# Mutating a nanobody against a Bacteroidota RNA methyltransferase

The target was an RNA methyltransferase from Bacteroidota.

Target sequence: MAYNENTVQRIRGFLQHTGMDFYEKEMFRGICFMVDDKMCCAAHIDKASGANYLLCRIGDEAYAGALEKDYVIPMEFTGKSMKGYVYVIEDGFRSAKDLAYWLQLCVDFNPFAKRSKRK

Starting nanobody, numbered sequentially along the chain: QVQLQESGGGLVQAGGSLRLSCAASGNLSGVVMSGWYRQAPGKEREFVASILSGGDTVYADSVKGRFTISRDNAKNTVYLQMNSLKPEDTAVYYCAVKELVVIGGVPIRRYWGQGTQVTVSS

All structures were generated by computer and all effects on binding were predicted from them, not measured.

## Step 1: V102Y

Note that V102Y was expected to leave the complex about as stable as before. The binder's V102, in CDR3, only grazed target A48 and S49, whereas tyrosine rested against S49. The larger ring apparently found little extra to grip on this loop. The starting design remained the current lead.

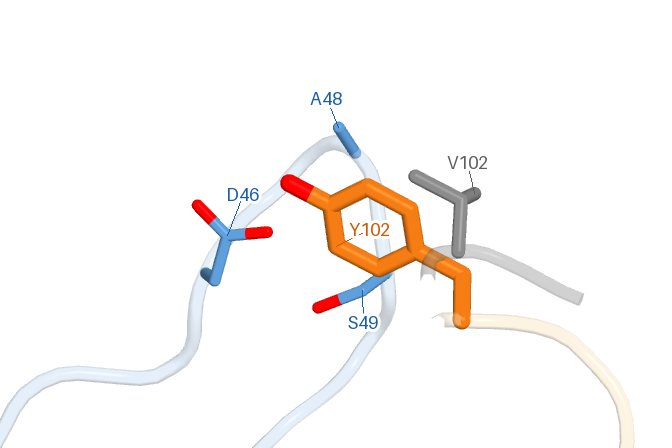
V102Y beside target D46, A48 and S49, with the old side chain gray, the new one orange and target residues blue. Each close-up shows one of several predicted models, with close polar atoms joined by dashes; the discussion ignores those that don't recur across predictions.

## Step 2: L52Q/T57V

The L52Q/T57V mutant looked like an improvement in the predictions. In CDR2, L52 had lain against target L67 and P74, and glutamine kept only the P74 contact. T57 had no steady partner, while valine brushed target K83. Nearby, the binder's G54 gained backbone hydrogen bonds to target S81, and its D56 met target K83. A better-seated loop may explain the gain, although neither mutation was tested alone. Both entered the current lead.

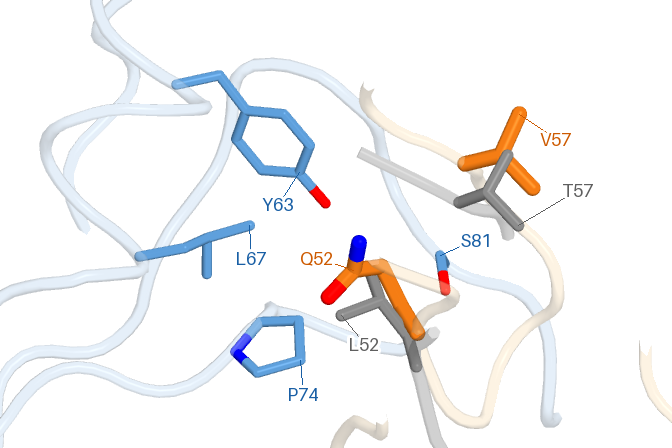
L52Q/T57V with target Y63, L67, P74 and S81.

## Step 3: G54M

With G54M introduced, the computed verdict was severe impairment. The backbone of G54, in CDR2, had hydrogen-bonded to target E76 and S81, but the methionine variant could not be placed reliably on the target. Glycine permits close approaches and backbone angles that other residues resist, and this loop probably needed that freedom. G54 was kept.

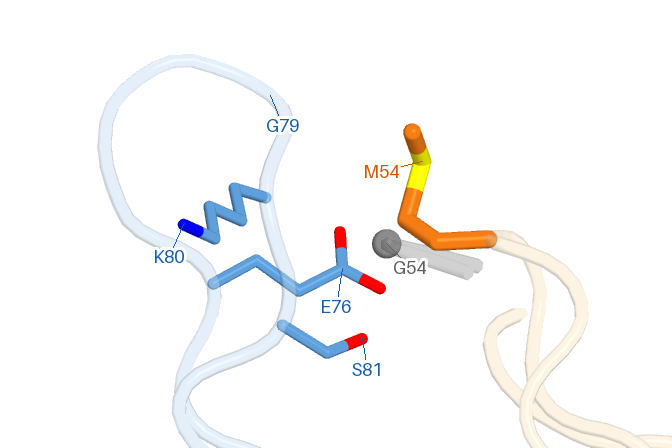
G54M with target E76, G79, K80 and S81.

## Step 4: V58I

Once V58I was introduced, the modelled interaction weakened. Both side chains at this CDR2 position sat against target Y63 and A64 in a helix. Elsewhere, the binder's Q52 gained hydrogen bonds to target Y63 and S81, but G54 lost its bonds to S81. Contact with target P74 passed from the binder's V32 to M33. The extra carbon may have nudged CDR2 out of position, and the mutation was set aside.

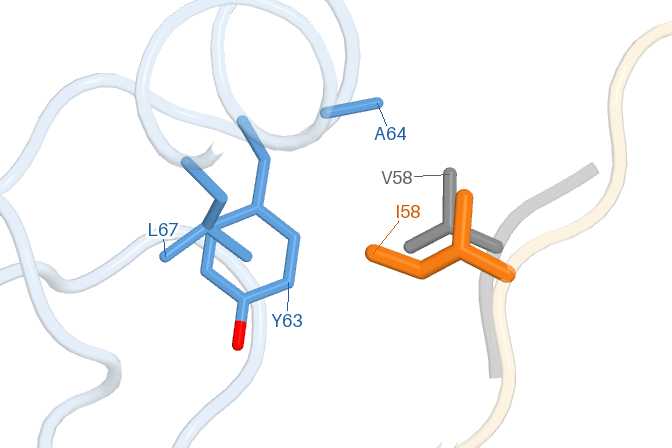
V58I with target Y63, A64 and L67.

## Step 5: I108A

I108A was expected to weaken the complex greatly. In CDR3, I108 had covered target Y71, V72 and I73, a largely hydrophobic stretch running into a strand. With alanine, no dependable binding arrangement emerged. A lone methyl group presumably could not fill the space that isoleucine had occupied, and I108 stayed.

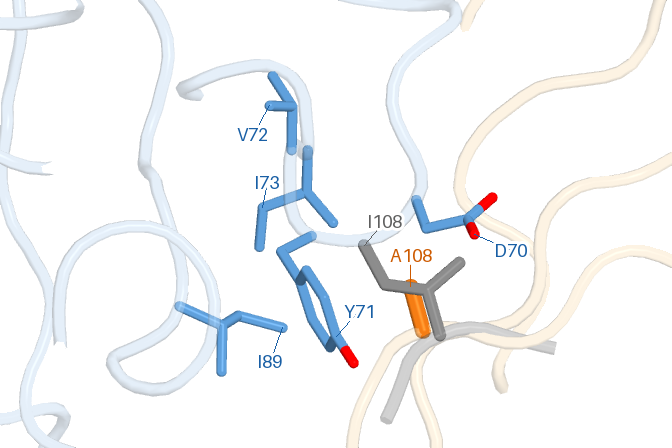
I108A with target D70, Y71, V72, I73 and I89.

## Step 6: L100Y

In the predictions, the L100Y mutant came out ahead. The binder's L100, in CDR3, had contacted only target I73, while tyrosine also reached Y53 and I89. Its broad ring plausibly helped by covering more of this aromatic and aliphatic patch. Y100 joined the current lead.

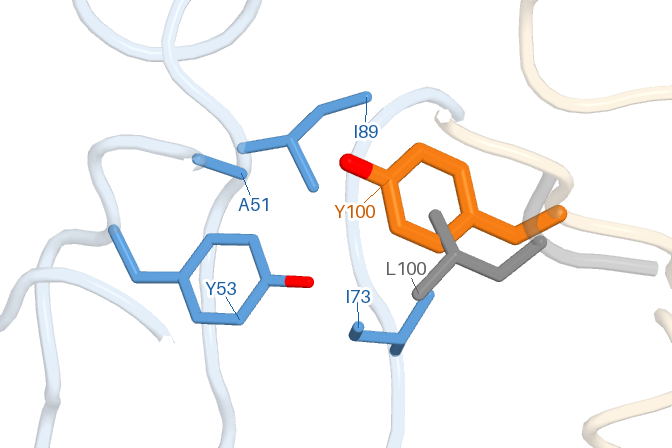
L100Y with target A51, Y53, I73 and I89.

## Step 7: V58F/I108T

For V58F/I108T, the predicted verdict was a large loss of binding. The binder's V58 had leaned on target Y63 and A64, and I108 on Y71 and I89, but the mutant had no trustworthy placement. Phenylalanine may have crowded the helix, or the smaller, polar threonine may have suited the hydrophobic patch poorly, as alanine apparently had. The two effects could not be separated, and both mutations were dropped.

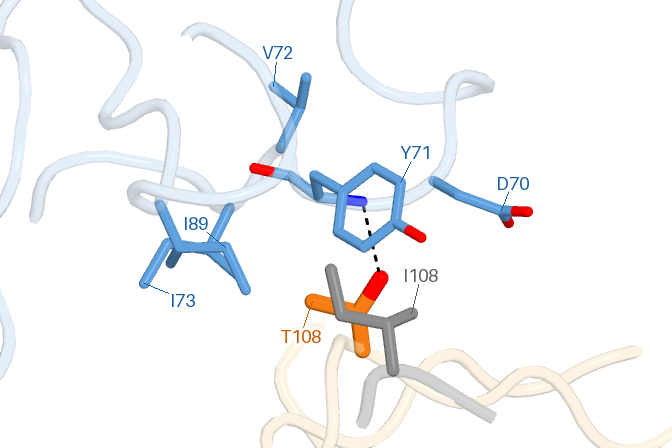
I108T with target D70, Y71, V72, I73 and I89.

## Step 8: M33K/E99L/V102T/P107R

Once M33K/E99L/V102T/P107R was introduced, the computed interaction weakened sharply, and the binding geometry became uncertain. Beforehand, M33 in CDR1 had touched target L67, and V102 had touched target S49. The binder's E99 and P107, both in CDR3, had no steady partners. Putting a charged lysine against leucine was one plausible cost, but four simultaneous mutations left the cause open. The current lead was unchanged.

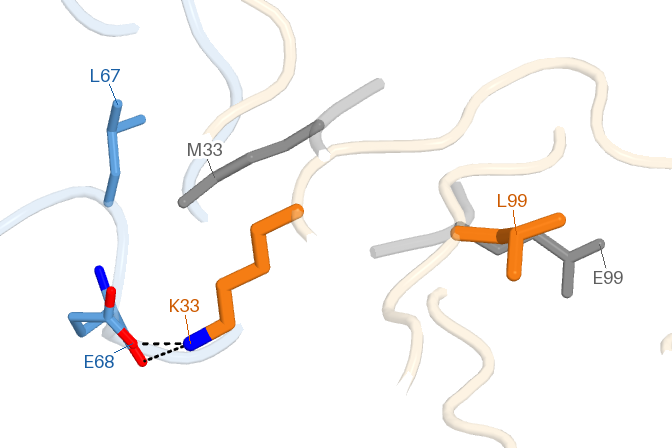
M33K and E99L with target L67 and E68.

## Step 9: D56G

Note that D56G was expected to strengthen the complex. In CDR2, D56 had hydrogen-bonded to target Y63 and contacted S81 and K83. Glycine gave up the side chain and bonded to S81 through its backbone. The binder's Q52 gained hydrogen bonds to target Y63 and S81, and M33 gained contact with target P74. Removing the aspartate probably let the loop settle closer and freed Y63 for the glutamine. G56 was carried forward.

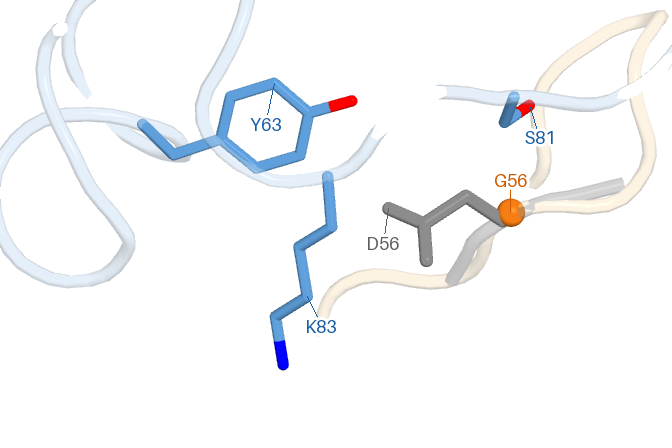
D56G with target Y63, S81 and K83.

## Step 10: V58I/Y100L/V102T/P107Y

The V58I/Y100L/V102T/P107Y mutant looked like an advance in the models. The binder's I58 kept valine's contacts with target Y63 and A64. Restoring L100 gave up a hydrogen bond tyrosine had formed with target Y53, and only skimmed Y53, I73 and I89. T102 kept target S49 but lost A51, and Y107 touched target I89 more lightly than proline had.

These changes did not explain the gain, but new contacts elsewhere might: the binder's V106 met target A51 and I89, and V32 met target I73. All four mutations entered the current lead, with none individually credited. V58I had been unfavorable alone in an earlier background, so its effect was either context-dependent or outweighed here.

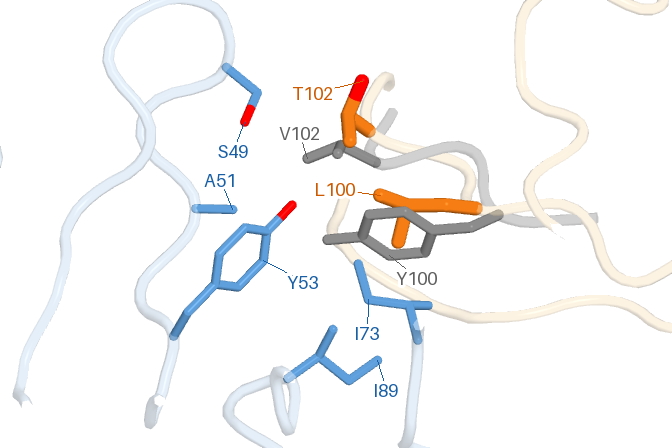
Y100L and V102T with target S49, A51, Y53, I73 and I89.

## Step 11: L100V

With L100V introduced, the predicted verdict was essentially no change. The binder's leucine had only glanced off target Y53, I73 and I89, while valine made firmer contact with I73 alone. One closer contact may have offset the loss of reach. The current lead retained L100.

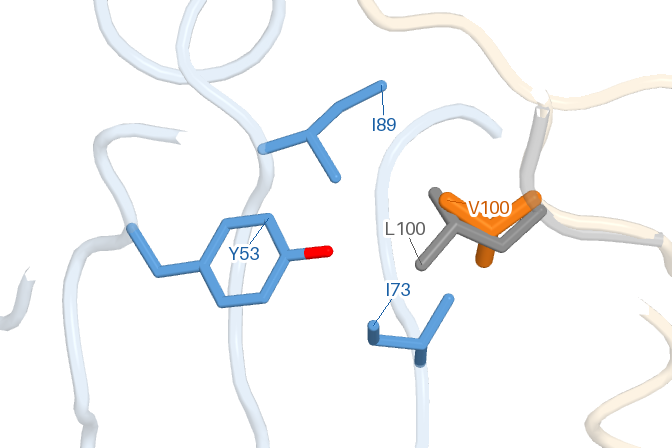
L100V with target Y53, I73 and I89.

## Step 12: R110S

Once R110S was introduced, the modelled interaction became far weaker. In CDR3, R110 had formed a salt bridge with target D70 and a hydrogen bond to the backbone of target E68. The serine variant yielded no convincing complex. Short and uncharged, serine presumably could replace neither interaction, so R110 was kept.

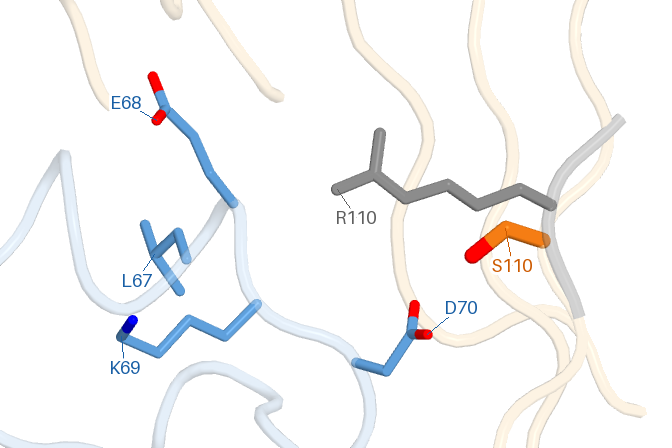
R110S with target L67, E68, K69 and D70.

## Step 13: V32I/K98L/T102S/V106K

V32I/K98L/T102S/V106K was expected to destabilize the complex badly, and its position on the target was left unresolved. In the current lead, V32 in CDR1 contacted target I73 and P74. In CDR3, K98 hydrogen-bonded to the target backbone at L67, K69 and V72, T102 touched target S49, and V106 lay on target A51 and I89.

Leucine has no side-chain donor to replace those hydrogen bonds, and lysine at 106 would bring charge to a nonpolar patch. Either could have mattered, but no mutation was isolated, and none was retained.

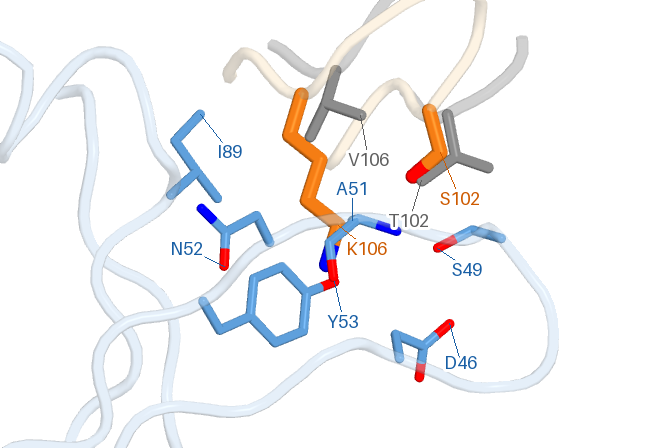
V106K and T102S, laid onto the earlier design's pose, with target D46, S49, A51, N52, Y53 and I89.

## Step 14: G54D

The G54D mutant looked like a large step backward in the predictions. The binder's aspartate contacted target K80 and S81 and hydrogen-bonded to S81, but it lost glycine's bond to target E76 and put a negative charge near that glutamate. The binder's G56 also lost its bond to target S81, while V32 lost target P74 and I108 lost target V72. Repulsion may have contributed, but neutral methionine had also fared badly, suggesting little tolerance for a side chain here. G54 stayed.

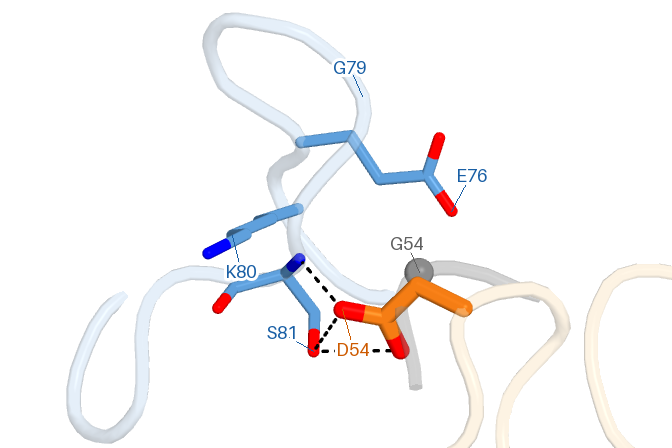
G54D with target E76, G79, K80 and S81.

## Step 15: S53G/T102E

For S53G/T102E, the computed verdict was major impairment. In CDR2, S53 had hydrogen-bonded to target E76, which glycine scarcely reached, and the binder's G54 and G56 lost their bonds to target S81. E102 kept threonine's contact with target S49 but brought a like charge close to target D46. A loosened CDR2 and charge repulsion were both plausible causes. Neither mutation was adopted.

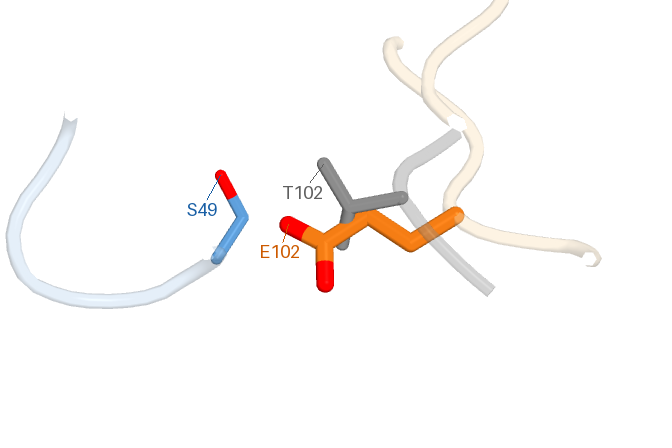
T102E with target S49.

## The final design

The best design overall came from step 10 and differed from the start by L52Q/D56G/T57V/V58I/V102T/P107Y. It was predicted to bind far better than the starting nanobody, with a confidently modelled interface.

Final sequence: QVQLQESGGGLVQAGGSLRLSCAASGNLSGVVMSGWYRQAPGKEREFVASIQSGGGVIYADSVKGRFTISRDNAKNTVYLQMNSLKPEDTAVYYCAVKELVTIGGVYIRRYWGQGTQVTVSS

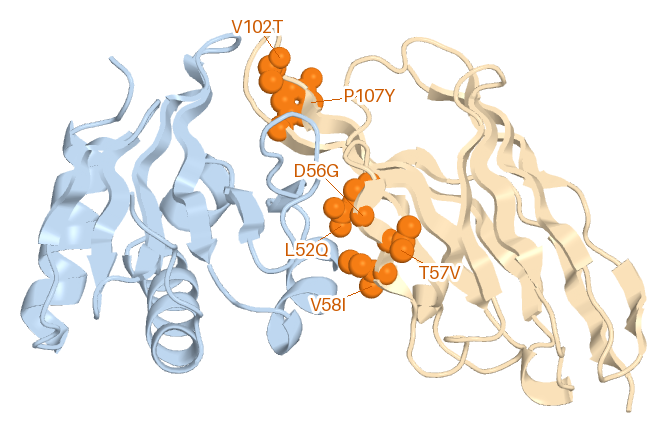
The whole final complex, with the target pale blue, the binder pale orange and side chains that differ from the start as orange spheres.

## What this target wants from a binder

The predictions favored a large hydrophobic side chain at binder position 108, covering target Y71, V72, I73 and I89, and arginine at 110, pairing with target D70. Replacing either with a small residue was very costly. The binder's K98 supplied hydrogen bonds to the target backbone, although it was never mutated alone.

In CDR2, the predictions favored glycines at 54 and 56, whose backbones bonded to target S81. They were flanked by polar side chains, with Q52 reaching target Y63 and S81, and S53 reaching target E76. Valine or isoleucine at 58 covered target Y63 and A64.

The favored design also placed nonpolar V32 and M33 over target L67, I73 and P74, V106 over target A51 and I89, and framework Y37 and F47 against target E68. Binder positions 100 and 102 appeared more permissive.

The predictions argued most clearly against adding a side chain at binder position 54 or trimming 108 or 110. More tentatively, they discouraged removing hydrogen-bond donors at 53 or 98, placing charges on the hydrophobic patches, and bringing acidic side chains near target E76 or D46.